# A nanobody against a hydrophobic patch bordered by charges

A site that mixes nonpolar surface with charged side chains poses a chemical problem: a binder must cover the former without stripping water from charges it cannot pair. Here, on 2-amino-4-hydroxy-6-hydroxymethyldihydropteridine diphosphokinase from Chloroflexota, aromatic and aliphatic residues lay among arginines and an aspartate on a largely helical surface. All structures and binding outcomes below came from computation, and none was measured.

Target sequence: MATIYISLGSNQGDLLYNLQRAKEVLQHRQWVVLDVCSPIYVSEPWGKINQPWFLNQVCRAQTELSPRALIRFFRAIEYDMGRRHDEEERWGPRIIDIDLLDYDGRVEKDHIVEVPHPRLHERRFVLVPLNDIAPDWRHPVLGKTAAELLAACPDTSKVHPL

Starting nanobody: DVQLVESGGGVVQPGGSLRLSCVASGYPLELLSMGWYRQAPGKEREKVAHIDLGGSTKYADSAKGRFTISRDESKNTVYLQMNSLRPEDTAAYYCRADKVVPDPHYWGQGTLVTVSS

Backbone model:
Amino acid sequence: MATIYISLGSNQGDLLYNLQRAKEVLQHRQWVVLDVCSPIYVSEPWGKINQPWFLNQVCRAQTELSPRALIRFFRAIEYDMGRRHDEEERWGPRIIDIDLLDYDGRVEKDHIVEVPHPRLHERRFVLVPLNDIAPDWRHPVLGKTAAELLAACPDTSKVHPL
Amino acid sequence: DVQLVESGGGVVQPGGSLRLSCVASGYPLELLSMGWYRQAPGKEREKVAHIDLGGSTKYADSAKGRFTISRDESKNTVYLQMNSLRPEDTAAYYCRADKVVPDPHYWGQGTLVTVSS
């Protein structure tokens, strides 16, 4: 059983439904068991005209899946949720992003897996909700807590509670 | 939907080798759990080998040490390398794919393997 952190994001379609549906599907077969999720946050479009709004959330969970199996499971969820109901033979755009932030403090990189997430410390839309549920979580490479990473984050994007 | 097409079956002498192929279409292979099953005449279909999303493999006792499941994601193909074949390996071999969300499964049409002198 490994403790993991997951980032969820959606900017197309029914954003609240997409986040809720992704969490339901993640827990299917008890392969991933969510134990706490942050509030849902809004990431405002800044600096670009017509940038879509995002809803973001970070959850802590438990899993027996290996890092590779877990990543492939996330991609399968994204793939299946991206299909449009009224266009059965066409692929729709991806409506949910599911990212692995941390897998039991491991540091691994190959063609499929990269943990900790290589850019989590640069992203306020990750660090804000992560700090909400785990301010004392320590980055296994950088040695800094989530709270310290948020305070030092160069990203100036606005992130506020929904 | 997922379509699976097996090939590579044939007639082979005891001790010989065959490589079965299963080409998947309609869904990315890397997002499926894949397996090989076989059914001899008058018997129930049985699992022979399985490869999960993470690439971990499992085998039936009758296949361990002789059969190897693998996949080539660039060709959307799953393989079963069968070595040291025995007459009791004679069966129709079927490829199976399982989606993980939701969990329907898909079968190929089968490829016949005959091991005889």

Numbering runs sequentially along each chain, not by an antibody scheme. Every substitution was made in the nanobody and compared with the reference, the best design up to that point.

## The CDR1 and CDR3 loops

Following P28G, the target was predicted to be bound far more weakly than by the reference, still the starting design. In CDR1, Pro28 had rested against target Tyr79, whereas the glycine mutant could not be placed on the target with confidence. Glycine removes both a nonpolar ring and a backbone restraint, and either loss could have mattered.

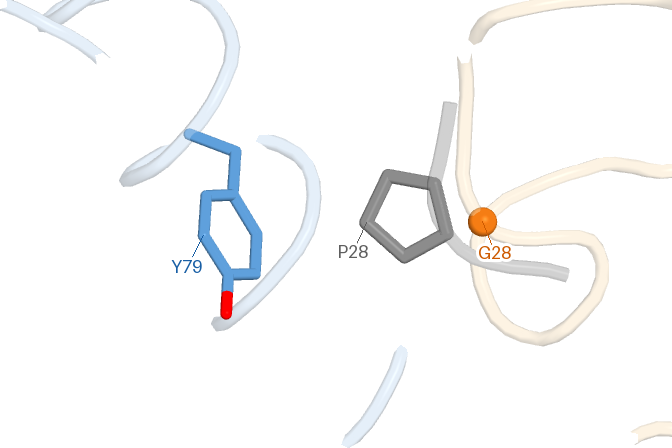
P28G beside target Tyr79, with the old side chain gray, the new one orange and target residues blue, as in all close-ups. In every panel, a dashed line is a polar contact in that particular model; a bond that most other predictions lack is treated as absent in the text.

The predicted affinity conferred by K99R roughly equaled that of the reference, which was retained. Lys99 in CDR3 had lain near the like charge of target Arg83. Arginine remained near it and formed a salt bridge with target Asp80. Elsewhere, the backbone of binder Leu53 gained a hydrogen bond to target Arg72, while binder Glu30 lost its packing there. Gains and losses may have canceled.

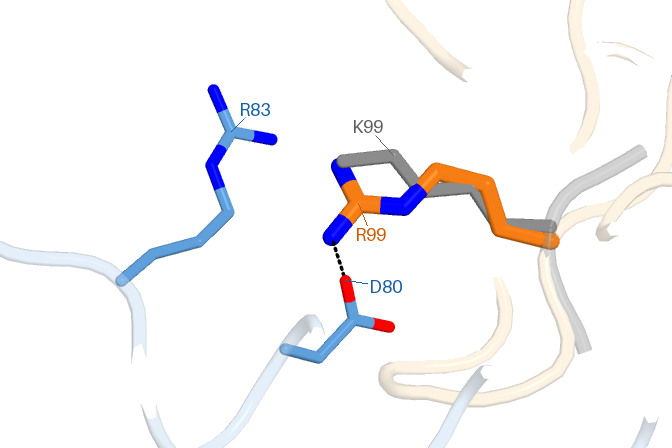
K99R with target Asp80 and Arg83.

Engineered into the reference, P102I tightened predicted binding and was carried forward. Pro102 in CDR3 had no steady target contact, and isoleucine only grazed target Arg29. However, binder Val101 now packed against target Ala76, and the backbones of binder Val100 and Leu53 gained hydrogen bonds to target Arg29 and Arg72, respectively. Removing proline may have let the loop settle more favorably.

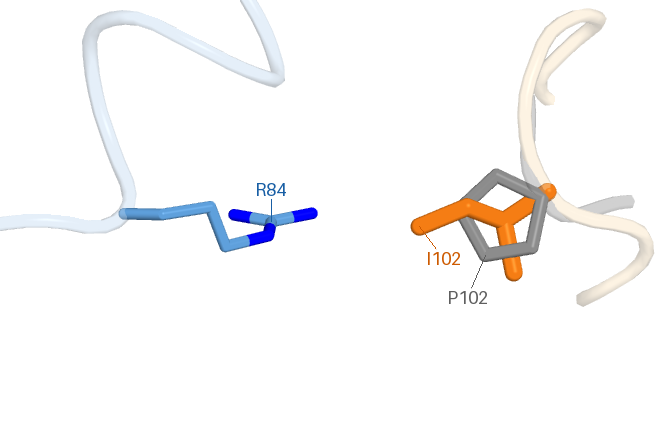
P102I with target Arg84.

Given D103I, the model expected diminished binding. Asp103 in CDR3 had formed a salt bridge with target Arg29, whereas isoleucine merely brushed target His28 and Arg29. A hydrocarbon cannot pair with arginine's charge, which probably explains the loss.

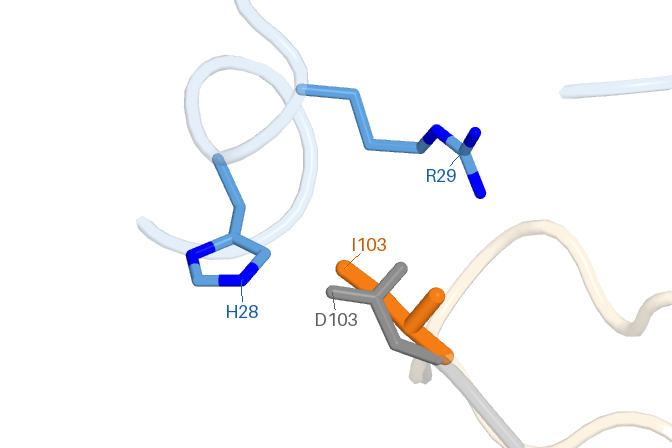
D103I with target His28 and Arg29.

## CDR1 and CDR2 across the target surface

Following S33I, the target was predicted to be bound better, and this mutant became the reference. Ser33 in CDR1 had made no lasting contact, but isoleucine reached target Trp31. Covering the indole ring with a nonpolar side chain apparently outweighed losing the hydrogen bond between the binder's Leu53 backbone and target Arg72.

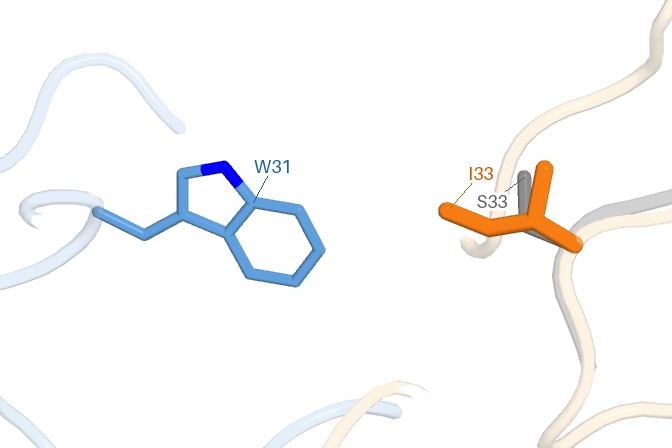
S33I with target Trp31.

The computed affinity conferred by Y27R trailed that of the reference by a wide margin. Tyr27 in CDR1 had packed against target Tyr79 and Asp80 and hydrogen-bonded to the latter. Arginine still met Tyr79 and made a salt bridge with Asp80, while binder Asp98 and Asp103 gained polar contacts with target Arg29 and His28, respectively. Yet binder Leu31 lost its packing against target Arg72, and the backbone of binder Lys99 lost a hydrogen bond to target Arg29. New charge pairs seemed a poor exchange for the fit of an aromatic ring.

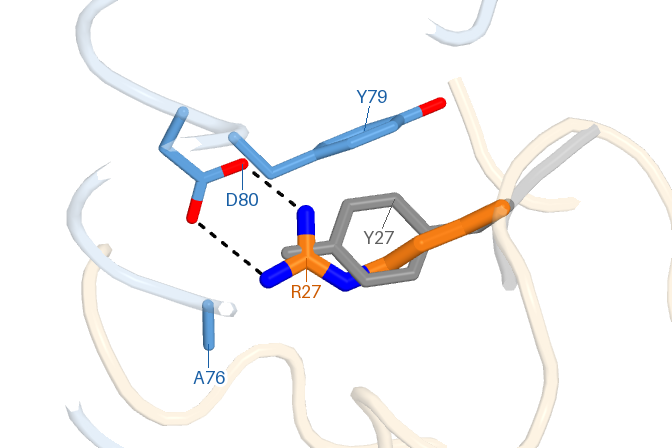
Y27R with target Ala76, Tyr79 and Asp80.

Introduced into the reference, G54L greatly loosened predicted binding. Gly54 in CDR2 had lightly touched target Ser66, Arg68 and Ala69, and with leucine no reliable bound arrangement emerged. The loop may have passed too close to the target to admit a side chain.

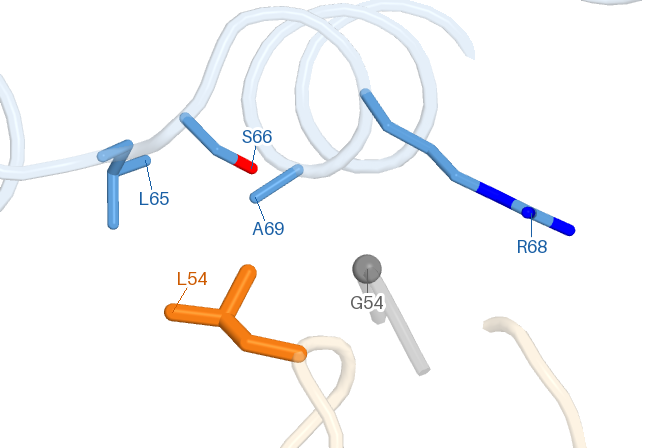
G54L with target Leu65, Ser66, Arg68 and Ala69.

## CDR3 near target Arg29 and Trp31

Given V100F, the model expected sharply diminished binding. Val100 in CDR3 had nestled against target Trp31 and Phe73, with its backbone hydrogen-bonded to target Arg29. Phenylalanine kept the aromatic contacts but lost that bond. Binder Ile33 also parted from target Trp31, although binder Leu53 regained its backbone bond to target Arg72. The ring was probably too bulky for the space.

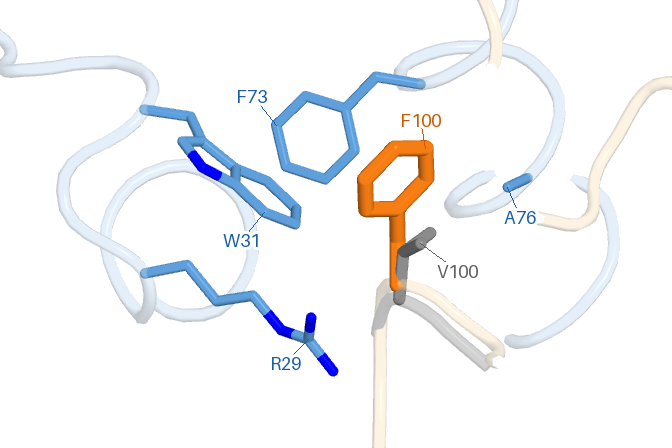
V100F with target Arg29, Trp31, Phe73 and Ala76.

Following V100I, the target was predicted to be bound less well than by the reference. Isoleucine preserved valine's contacts and added packing against target Arg29 and Ala76, so the contacts alone did not explain the decline. Together with the phenylalanine result, it suggested that valine already filled the available room.

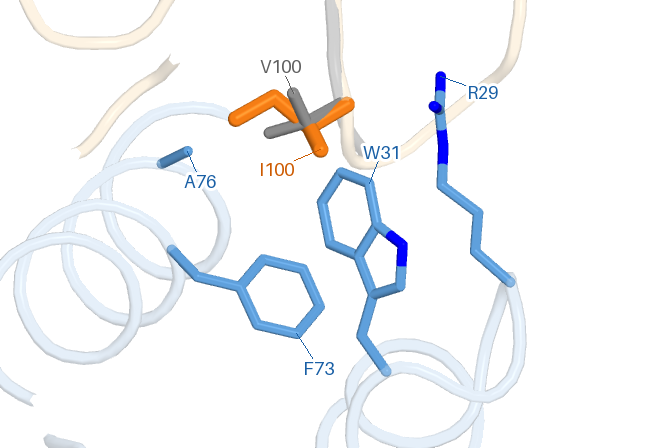
V100I with target Arg29, Trp31, Phe73 and Ala76.

The modelled affinity conferred by K99I trailed that of the reference. Both residues hydrogen-bonded to target Arg29 through the backbone, so no lost contact accounted for this. Since arginine had been tolerated earlier, this CDR3 position may prefer a long, positively charged side chain.

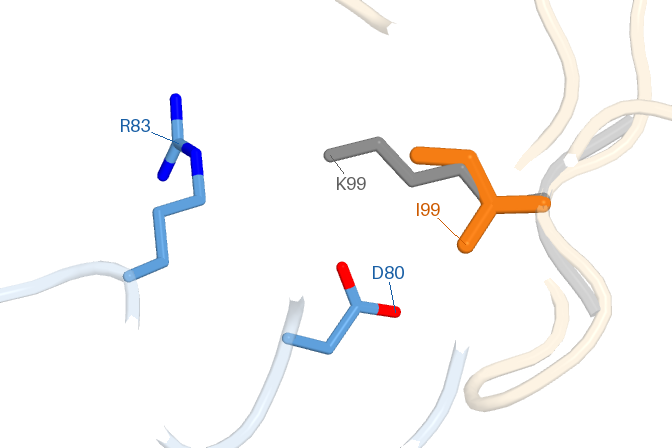
K99I with target Asp80 and Arg83.

Engineered into the reference, P104V tightened predicted binding and was kept. Neither proline nor valine at this CDR3 position touched the target consistently. An indirect effect on loop shape is plausible, but the contacts offered no explanation.

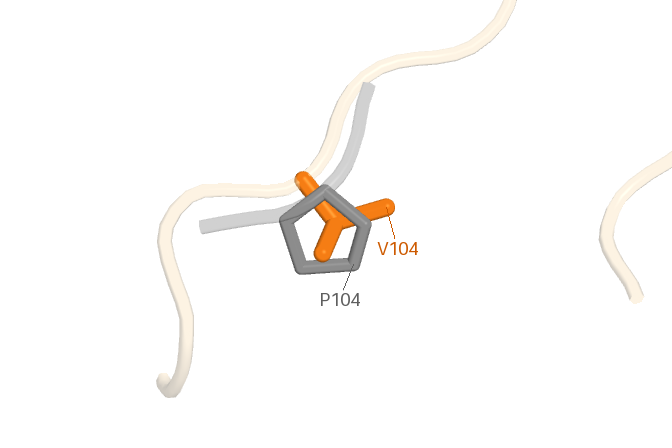
P104V, with no target residue close enough to be drawn.

## CDR2 beside target Ala69

Given G54W, the model expected much weaker binding. Where glycine had only skimmed the surface, tryptophan packed against target Trp31, Leu65 and Ala69. Binder Ile33, Leu53 and Val100 gained contacts too, but binder Leu31 left target Arg72 and Arg75, and Leu53 left target Ala69. The large ring seemed to make its contacts by disturbing established ones.

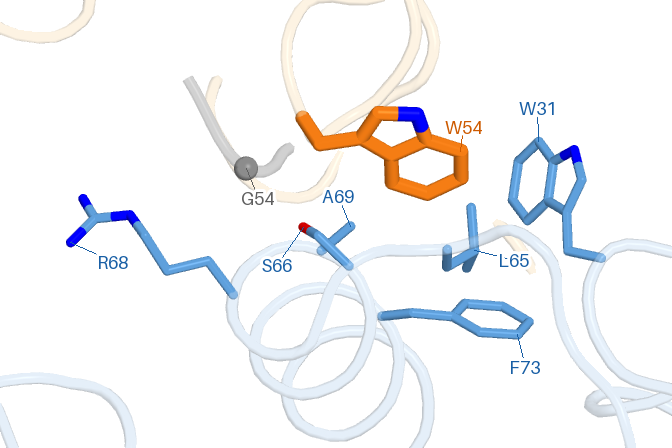
G54W with target Trp31, Leu65, Ser66, Arg68, Ala69 and Phe73.

Following G54Y, the target was predicted to be bound far less well. Tyrosine lay against target Ala69, while binder Leu53 lost its packing on Ala69 and Phe73 and binder Ile33 lost target Trp31. A restored hydrogen bond from the Leu53 backbone to target Arg72 apparently could not compensate.

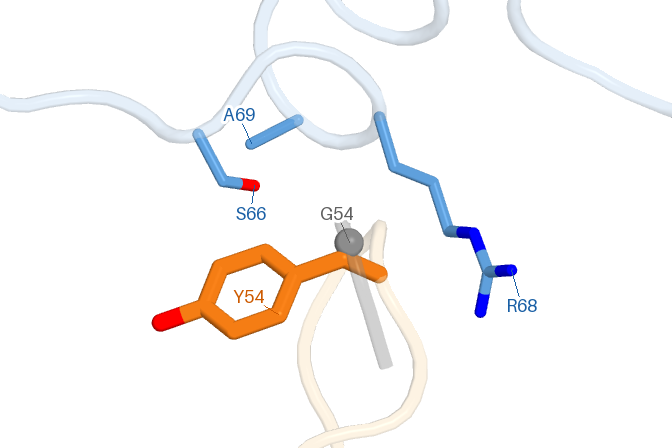
G54Y with target Ser66, Arg68 and Ala69.

The predicted affinity conferred by G54P fell far short of the reference's. Proline also took over target Ala69 from binder Leu53 and separated binder Ile33 from target Trp31, while Leu53 again bonded to target Arg72. Even a compact residue was costly, suggesting that the position needed glycine's minimal size, its backbone freedom, or both.

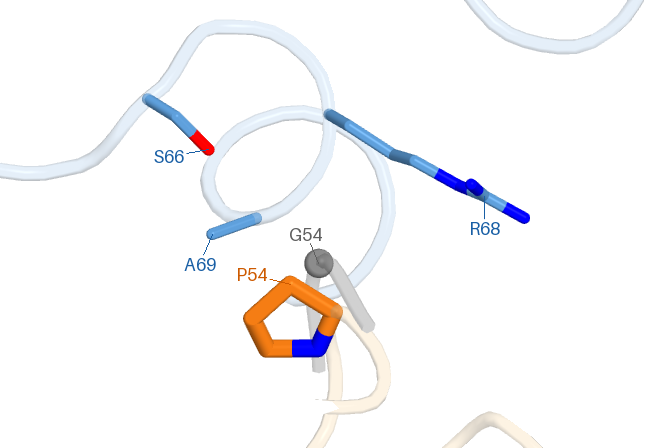
G54P with target Ser66, Arg68 and Ala69.

## The edge of CDR3 and the CDR1 contact with target Tyr79

Placed in the reference, I102T roughly preserved predicted binding and was not adopted. Isoleucine's glancing contact with target Arg29 gave way to a backbone hydrogen bond with the same residue. That a polar residue served about as well supported the idea that the earlier gain came from replacing proline rather than adding hydrophobic surface.

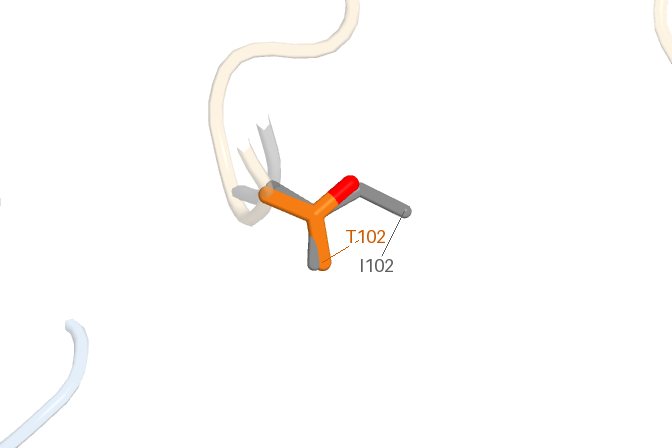
I102T, with no target residue close enough to be drawn.

Given Y27I, the model expected diminished binding. Isoleucine still packed against target Tyr79 but lost both the packing and the hydrogen bond with target Asp80. The backbone of binder Gly26 gained a bond to Tyr79, while binder Leu31 slipped off target Arg72. An aliphatic side chain appeared to do only part of tyrosine's job.

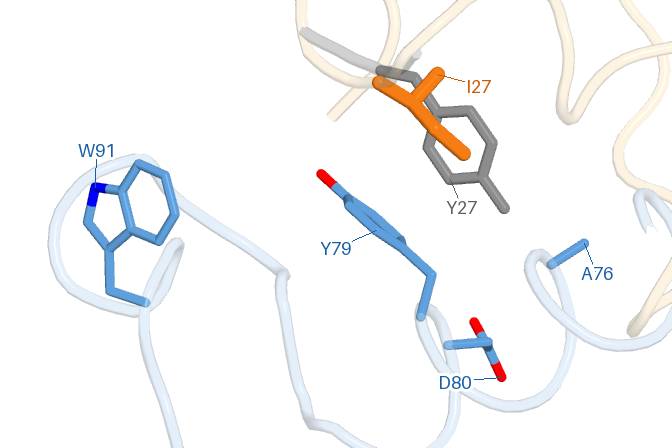
Y27I with target Ala76, Tyr79, Asp80 and Trp91.

Following Y27A, the target was predicted to be bound much more weakly. Alanine scarcely reached target Tyr79 and left target Asp80, which formed a salt bridge with binder Lys99 instead. Binder Leu31 lost target Arg72, as with the other replacements of Tyr27. The tyrosine may therefore have positioned CDR1 as well as making its own contacts.

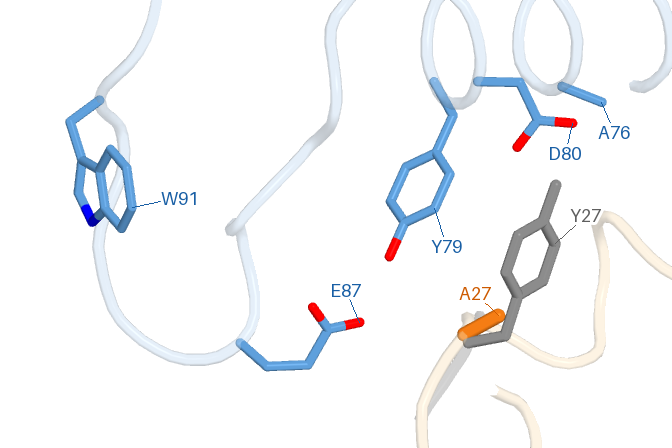
Y27A with target Ala76, Tyr79, Asp80, Glu87 and Trp91.

The computed affinity conferred by L31H trailed that of the reference. Leu31 in CDR1 had lain across target Arg72, Arg75, Ala76 and Tyr79, and histidine kept these contacts except for Arg72. A flat, polar ring probably fitted less well than leucine against the alanine, the tyrosine and the hydrocarbon stems of the arginines.

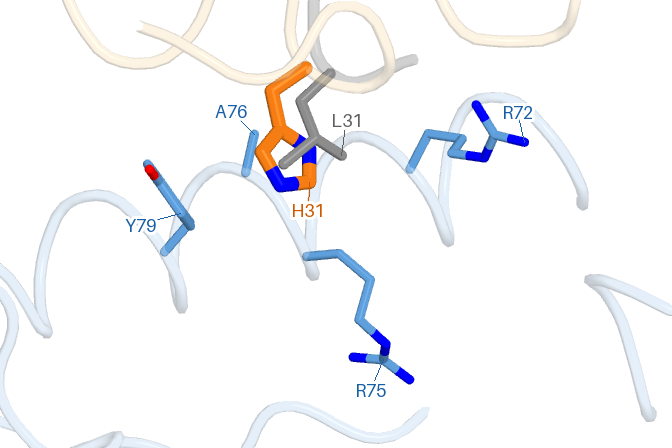
L31H with target Arg72, Arg75, Ala76 and Tyr79.

## What the site asks of a binder

The best design carried S33I/P102I/P104V. It was predicted to bind far better than the starting nanobody, with a confidently modelled interface.

Final nanobody: DVQLVESGGGVVQPGGSLRLSCVASGYPLELLIMGWYRQAPGKEREKVAHIDLGGSTKYADSAKGRFTISRDESKNTVYLQMNSLRPEDTAAYYCRADKVVIDVHYWGQGTLVTVSS

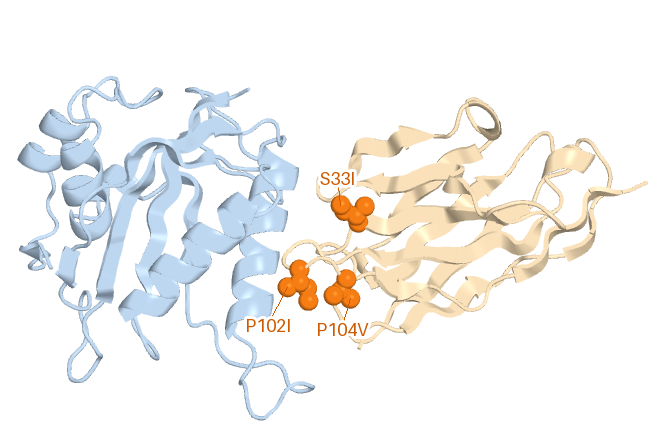
The final complex, with the target pale blue, the binder pale orange and side chains that differ from the start shown as orange spheres.

In CDR1, the predictions favored Tyr27, whose ring and hydroxyl suited target Tyr79 and Asp80, together with Pro28 against Tyr79 and Leu31 along the helix. Target Trp31 was best served by moderately sized aliphatic residues, binder Ile33 and Val100. Binder Leu53 and Val101, which were never varied, extended this nonpolar cover.

At the polar border, the predictions favored Asp103 paired with target Arg29 and His28, and lysine or arginine at binder position 99. They also favored glycine at 54, isoleucine or threonine at 102, and valine at 104.

The changes to avoid, on these predictions, were adding a side chain at 54, enlarging Val100, replacing Tyr27, Pro28 or Leu31, and trading the charges at 99 and 103 for hydrocarbon. Extra contacts were no guarantee of a predicted gain, especially when they displaced existing packing.